# Design review of a minibinder against a Rhodospirillales stress responsive protein

The target was a stress responsive protein from Rhodospirillales.

Target sequence: MSVFYHVVMMKYRDGADAAFHEKVQEYCQAIQEACAGVLSYDYATNKATRSQGFDYAILARFESEDHHDAYQIDPNHVAMKTFMATQIEKMVVLDCTAS

Starting binder sequence: SKEIEKKAIEVILENQDKLKEIYKGINMKNIDIEQAKELYKKLKPLMDEFADKLGYTEMEREIFFNLVVELYNKYSEEELKKILEELQ

Structure prediction before any mutation:
Amino acid sequence: MSVFYHVVMMKYRDGADAAFHEKVQEYCQAIQEACAGVLSYDYATNKATRSQGFDYAILARFESEDHHDAYQIDPNHVAMKTFMATQIEKMVVLDCTAS
Amino acid sequence: SKEIEKKAIEVILENQDKLKEIYKGINMKNIDIEQAKELYKKLKPLMDEFADKLGYTEMEREIFFNLVVELYNKYSEEELKKILEELQ
């Protein structure tokens, strides 16, 4: 069994205020509770100074790549992505199994 | 954006037969992992094909994909037609 890592680093527009981040946190909690095979799903601030403005990340671990595929159509994930889209300036995604 | 939302609704309305077939036998309120995986594997290539024709960037196609999933599951055909009129 290989853990599938899904890491998303976000650079936000200026409109991403405390209420926005709180809502994203609520979505992350809902995903963690509802999506099968989510081992962890964390919304984190980037503490590095060498962040290039990517100040927030989602750090997710799935039981398998199949669980990550299923997550793509999960209503909580879809709702979160459409909500976040208004404030995303740029993002970088890492999807992998660790070796 | 409102432009990608408009396109998502247009694609749904113009491709009802294909989407109906892809979602056949699936109840989103009671979907299991195998059904969800298979739905994604059928839907994603089709949406990528439309995104390619629309010239979408990677970010735009992700927004487009998520909007199609959300709107198709939330709204009836009649509701989508009404929303589309309001976006014109």
């Amino acid at each position: 069994m290989s853990v599938f890592y899904h890491v998303v680093m976000m650079k936000y527009r200026d409109g991403a205020d405390a209420a926005f981040h709180e809502k994203v946190q609520e979505y992350c909690q809902a995903i963690q509770e509802a999506c099968a095979g989510v081992l962890s799903y964390d919304y984190a601030t980037n503490k590095a100074t060498r962040s290039q403005g990517f100040d927030y990340a989602i750090l997710a671990r799935f039981e398998s790549e199949d669980h990550h595929d299923a997550y793509q159509i999960d209503p909580n994930h879809v709702a979160m992505k459409t909500f976040m889209a208004t404030q995303i300036e740029k993002m970088v995604v890492l999807d992998c199994t660790a070796s | 954006s409102k432009e990608i939302e408009k396109k998502a609704i247009e694609v749904i309305l113009e491709n009802q037969d294909k989407l109906k077939e892809i979602y056949k036998g699936i109840n989103m309120k009671n979907i299991d992992i195998e059904q969800a995986k298979e739905l994604y594997k059928k839907l994603k290539p089709l949406m990528d094909e439309f995104a390619d024709k629309l010239g979408y960037t990677e970010m735009e196609r992700e927004i487009f994909f998520n909007l199609v999933v959300e709107l198709y599951n939330k709204y009836s055909e009649e509701e989508l037609k009404k929303i589309l009129e309001e976006l014109q």

All structures and outcomes described here were computed, and none was tested experimentally.

1. The first step, Phe65Trp, enlarged a ring on binder helix 3 that rested against target Ile73. The variant was predicted to lose affinity. The tryptophan kept that contact and hydrogen-bonded to the backbone of target Gln72, but binder Met59 left target Ile88, suggesting that the larger ring shifted the helix.

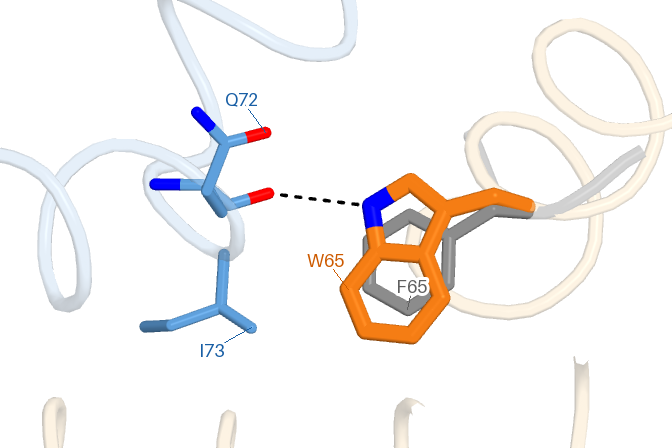
Phe65Trp beside target Gln72 and Ile73, with the old side chain gray, the new one orange and target residues blue. These views use one predicted model apiece and draw its polar contacts as dashes; some don't hold up in repeat predictions, and the text doesn't count them.

2. Ala36Glu/Lys37Phe/Tyr40Gln/Asn66Asp changed binder helices 2 and 3. Ala36 had touched target Ala70 and Ile73, Lys37 had formed a salt bridge with target Asp66, Tyr40 had covered target Asp69, Gln72 and Ile73, and Asn66 had met target Lys81. This binder was predicted to stick far worse than the starting design. It had no reliable placement, plausibly because acids were added while a salt bridge and the tyrosine ring were removed.

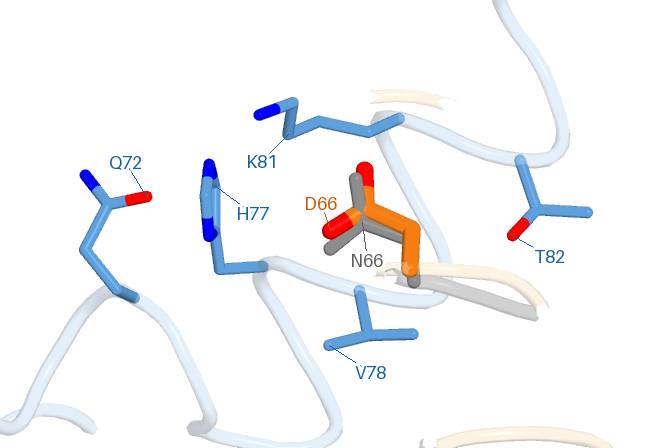
Asn66Asp near target Val78, Lys81 and Thr82.

3. Lys2Arg altered a position on binder helix 1 with no lasting target contact. Predicted association was on par with the starting design, which remained the current lead. The arginine kept the charge and likewise stayed off the interface.

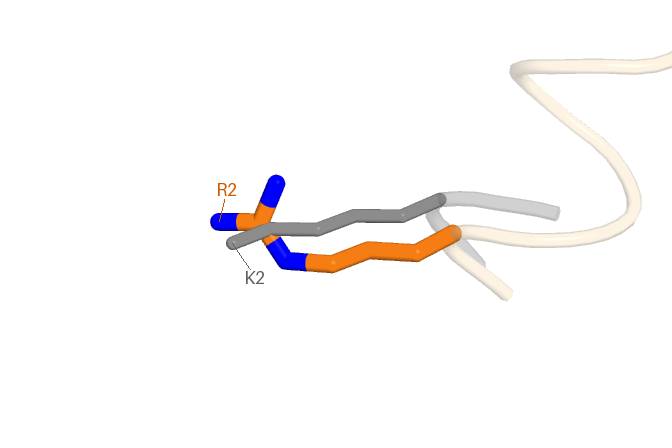
Lys2Arg, with no target residue near enough to draw.

4. Leu39Lys replaced a helix 2 leucine lying against target Ile73. The variant lost affinity in the prediction. The lysine still reached Ile73, and binder Val69 joined it, but a charged group probably suited this nonpolar patch less well than leucine.

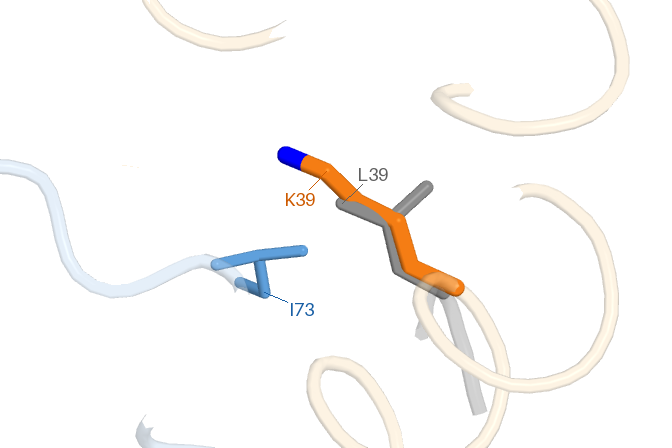
Leu39Lys beside target Ile73.

5. Tyr40Asn exchanged the ring spanning target Asp69, Gln72 and Ile73 for a short amide. The binder was modelled as sticking far worse than the current lead. No dependable complex emerged after this single mutation, suggesting that the broad ring was a main anchor.

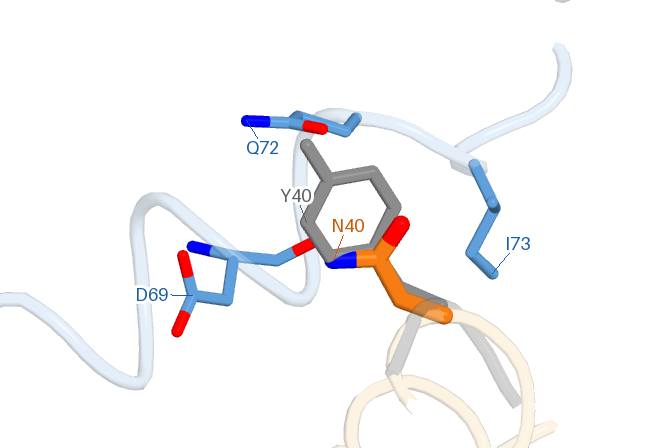
Tyr40Asn facing target Asp69, Gln72 and Ile73.

6. Next came Ala36Phe/Lys41Arg/Glu62Ile/Glu70Ile. Ala36 had sat against target Ala70 and Ile73, and Lys41 had grazed target Asp66 and Asp69. Glu62 had paired with target Lys81, while Glu70 had touched target Val78 and hydrogen-bonded to target Thr82. Computed association was strongly disfavored relative to the current lead, and the binding geometry was uncertain. Crowding at position 36 and the loss of polar partners were both possible causes.

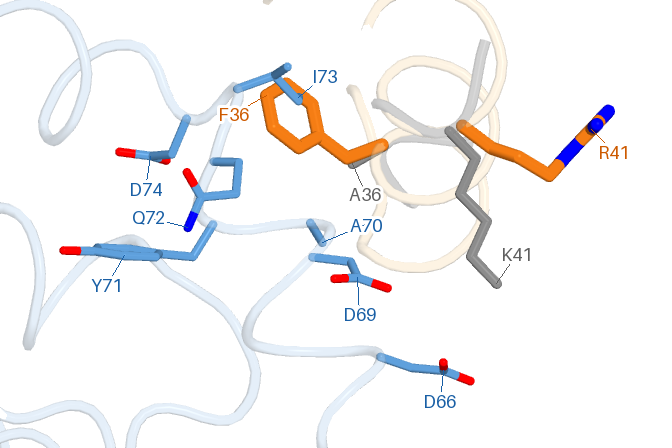
Ala36Phe/Lys41Arg laid onto the earlier design's pose, near target Asp66, Asp69, Ala70 and Ile73.

7. Ala36Val/Tyr40Leu/Met59Trp/Val69Trp changed two helix 2 residues on target Ile73, along with Met59, which touched target Ile88 and Lys90, and Val69, which touched target Val78. The variant showed a large predicted loss of affinity and could not be placed reliably. Losing the ring at position 40 may have contributed, as may the added bulk elsewhere.

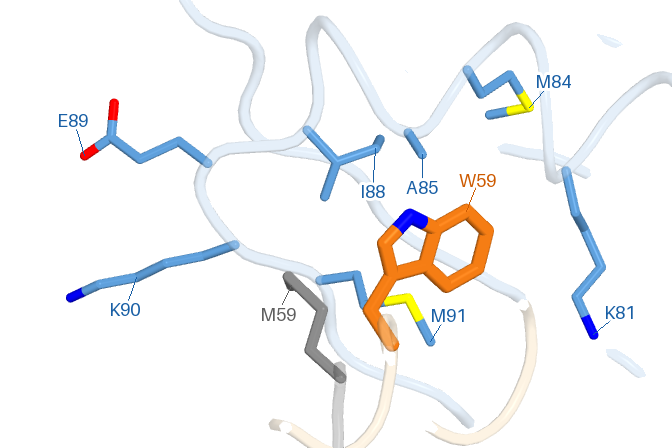
Met59Trp near target Ala85, Ile88 and Lys90.

8. In Ile33Leu/Tyr40Phe/Phe65Tyr/Val69Leu, the old isoleucine had met target His67, both rings target Ile73, and the valine target Val78. This binder was expected to stick about as well as the current lead and was not kept. Phe40 retained the tyrosine's contacts, suggesting that the ring mattered more than its hydroxyl. Binder Leu69 reached target Ile73 and Asn66 hydrogen-bonded to the backbone of target Val78, while binder Tyr65 and Glu62 packed less closely, so gains and losses may have cancelled.

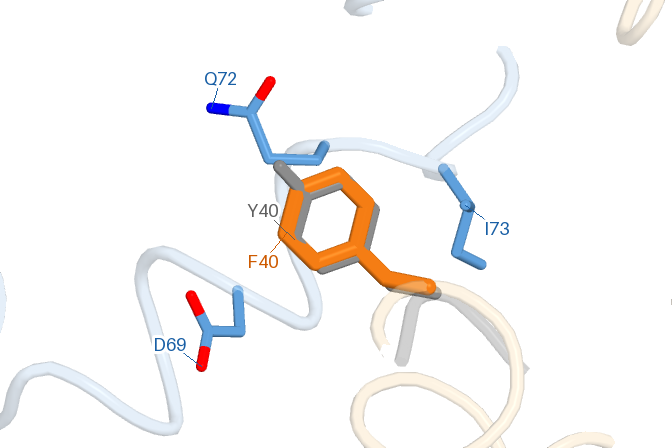
Tyr40Phe facing target Asp69, Gln72 and Ile73.

9. Ile63Leu moved the branch point of a helix 3 side chain that touched target Ala85. Predicted association was strongly favored, and this variant became the current lead. Leu63 reached target Thr82 as well as Ala85, and binder Val69 gained contact with target Ile73. Leucine's shape and greater preference for helices probably let helix 3 seat more snugly.

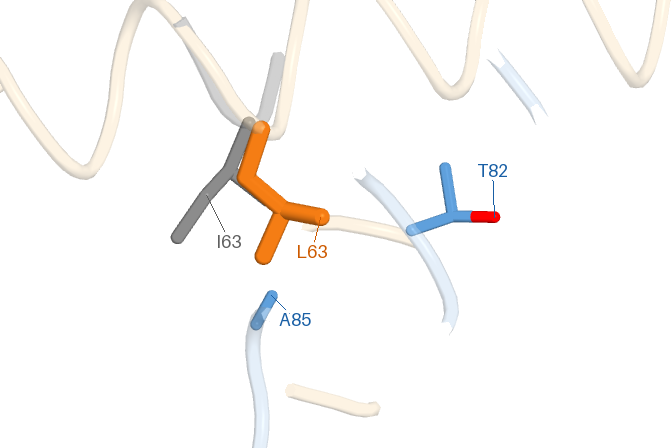
Ile63Leu beside target Thr82 and Ala85.

10. Glu70Lys reversed the charge of a helix 3 residue that touched and hydrogen-bonded to target Thr82. The variant gained predicted affinity and was carried forward. Lys70 kept both interactions and also reached target Val78. Its long hydrocarbon stem may have suited this partly nonpolar surface while its amine supplied the hydrogen bond.

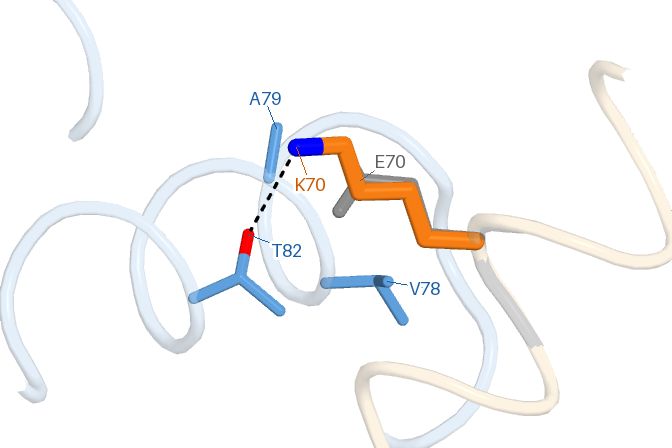
Glu70Lys near target Val78, Ala79 and Thr82.

11. Ile4Val/Ile33Val/Pro45Ala/Asn66Ala followed. Ile33 had touched target His67 and Ala70, and Asn66 target Lys81, whereas binder Ile4 and Pro45 had no persistent target contact. The binder was predicted to stick better than the current lead, and all four mutations were kept. Val33 met target Asp66 and His67, Ala66 met target Val78 and Lys81, and binder Lys37 reached target Asp69. Removing a proline may have steadied helix 2, but this step isolated no single cause.

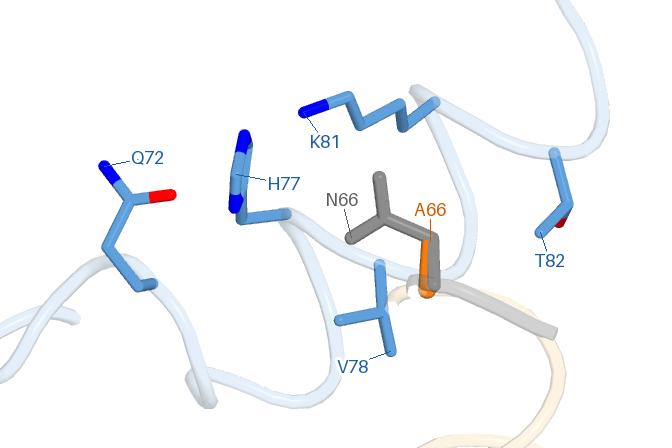
Asn66Ala near target Val78, Lys81 and Thr82.

12. Glu62Asp shortened the helix 3 acid that formed a salt bridge with target Lys81. Modelled association was on par with the current lead, so glutamate stayed. Asp62 preserved the bridge, suggesting that the charge mattered more than the length.

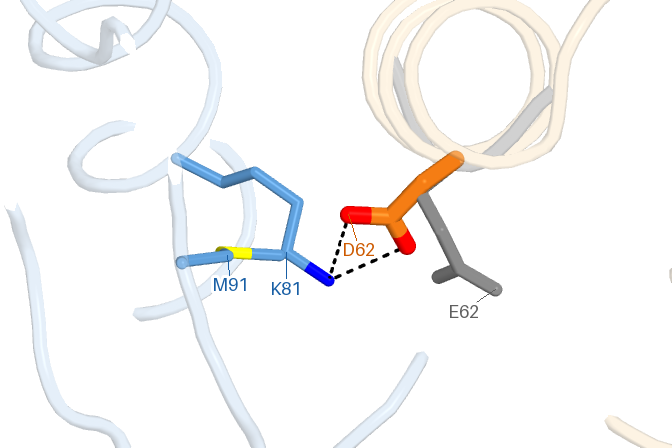
Glu62Asp near target Lys81 and Met91.

13. Lys41Tyr replaced a helix 2 lysine that only brushed target Asp69. The variant kept its predicted affinity and was not adopted. Tyr41 lay against Asp69 and hydrogen-bonded to it, but at the rim of the interface such a bond may have offered little over one to water.

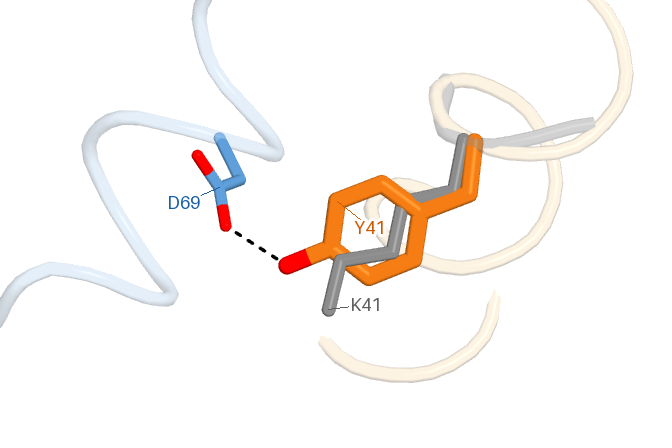
Lys41Tyr beside target Asp69.

14. Glu34Asp/Ala66Glu/Leu67Ala/Val69Ser mainly altered helix 3. Glu34 had sat near the like charge of target Asp66, while Ala66 had touched target Val78 and Lys81, Leu67 target Thr82, and Val69 target Ile73 and Val78. The binder was predicted to stick far worse than the current lead. Glu66 gained a salt bridge with target Lys81, but binder positions 63, 67 and 70 all lost target Thr82, and Ser69 missed target Ile73. The lost packing probably outweighed the new charge pair.

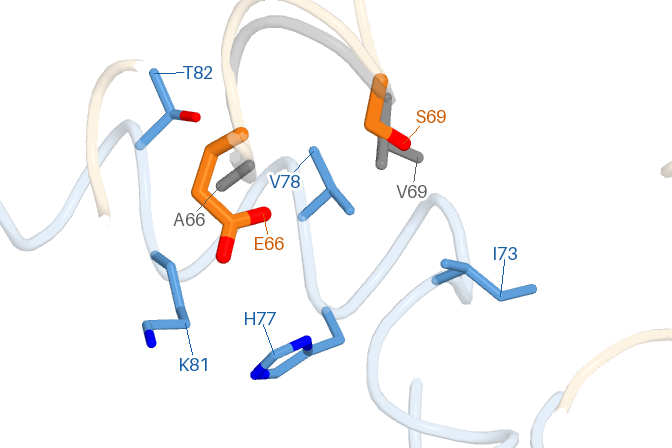
Ala66Glu/Val69Ser near target Ile73, Val78, Lys81 and Thr82.

15. Ala66Asn restored the original residue where alanine touched target Val78 and Lys81. Computed association matched that of the current lead, which retained alanine. Asparagine touched the same residues, so the gain in step 11 probably came from among the other mutations.

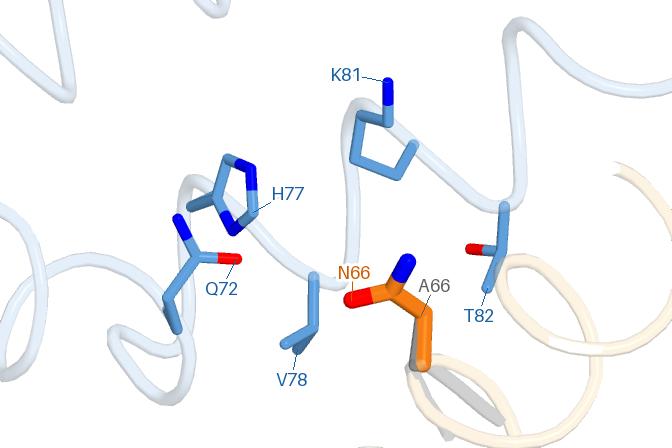
Ala66Asn near target Val78, Lys81 and Thr82.

16. In Val4Ala/Met59Asp/Glu62Leu/Leu63Glu, the old valine had been off the interface. Met59 had touched target Ile88, Glu62 had paired with target Lys81, and Leu63 had covered target Thr82 and Ala85. Predicted affinity fell sharply, and no trustworthy arrangement was found. Placing acids at nonpolar contacts while removing a salt bridge was a likely explanation.

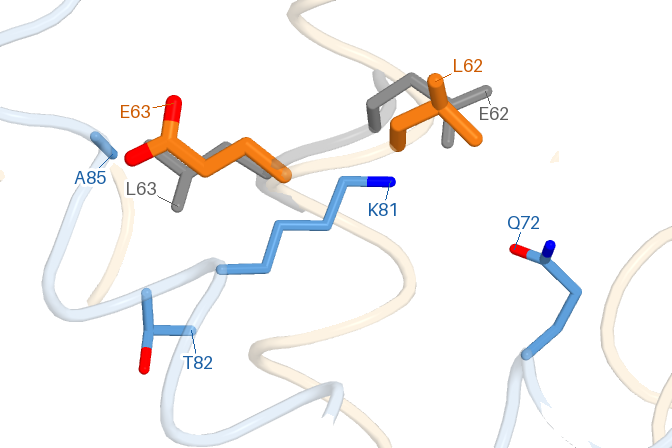
Glu62Leu/Leu63Glu laid onto the earlier design's pose, near target Lys81, Thr82 and Ala85.

17. Lys70Thr shortened the side chain that lay against target Thr82 and hydrogen-bonded to it. This binder was expected to stick worse than the current lead. Thr70 only skimmed target Val78, and binder Val69 lost target Ile73. Threonine apparently lacked the reach that had let both glutamate and lysine engage Thr82.

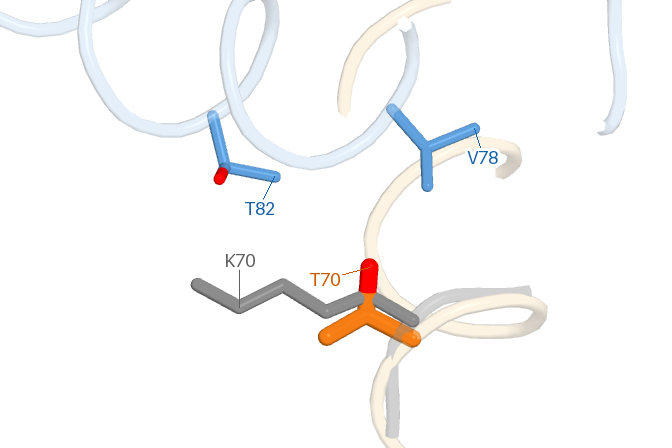
Lys70Thr beside target Val78 and Thr82.

18. Val33Tyr put a ring on helix 2 where valine touched target Asp66 and His67. Predicted association was disfavored relative to the current lead. Tyr33 added target Ala70, and binder Met28 and Phe65 reached target Pro75 and Gln72, respectively. However, binder Lys37 lost target Asp69 and Met59 lost target Ile88, suggesting that the ring tilted the binder.

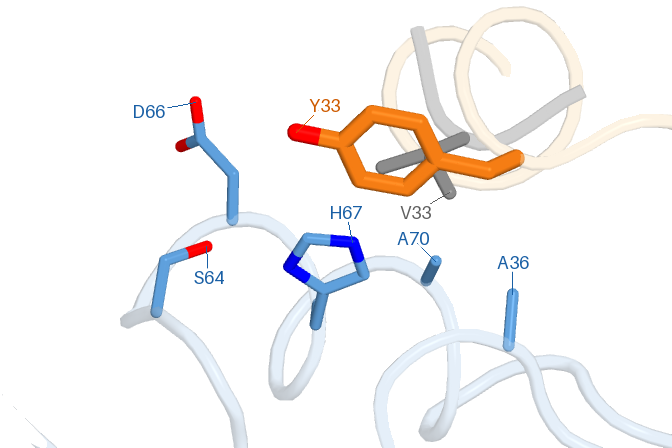
Val33Tyr near target Asp66, His67 and Ala70.

The best design came from step 11 and carried Ile4Val/Ile33Val/Pro45Ala/Ile63Leu/Asn66Ala/Glu70Lys. It was predicted to bind far better than the starting design, through a confidently modelled interface.

Final binder sequence: SKEVEKKAIEVILENQDKLKEIYKGINMKNIDVEQAKELYKKLKALMDEFADKLGYTEMERELFFALVVKLYNKYSEEELKKILEELQ

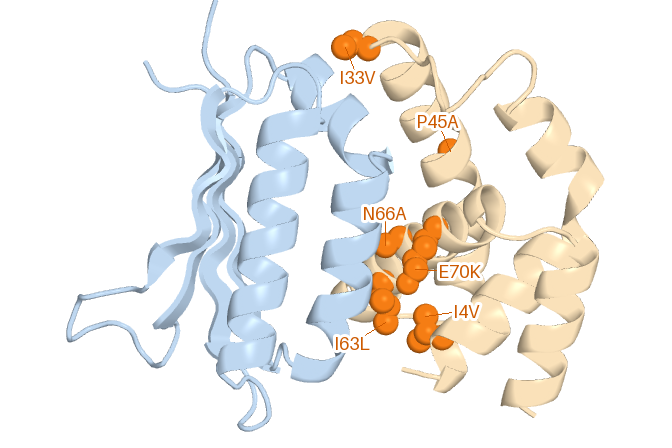
The final complex, with the target pale blue, the binder pale orange and side chains that differ from the start as orange spheres.

The predictions favored a binder that covered target Ile73, Val78, Thr82 and Ala85 with closely fitting, mostly nonpolar side chains. On binder helix 2, that meant an aromatic ring at 40, leucine at 39 and a modest aliphatic residue at 33. Alanine remained at 36, although larger residues there were tried only alongside other mutations. On helix 3, the clearest preferences were leucine at 63, phenylalanine over tryptophan at 65, and a long hydrogen-bonding residue at 70, where lysine did best. Binder Met59, Leu67 and Val69 completed the nonpolar face, and position 66 accepted alanine or asparagine.

The favored designs also kept salt bridges from binder Lys37 to target Asp66 and from an acid at binder 62 to target Lys81. The predictions argued against putting charges on the nonpolar contacts, adding bulk at binder 33 or 65, and shortening the side chains that reached target Ile73 and Thr82. Extra hydrogen bonds or salt bridges brought no predicted gain when existing packing was lost with them.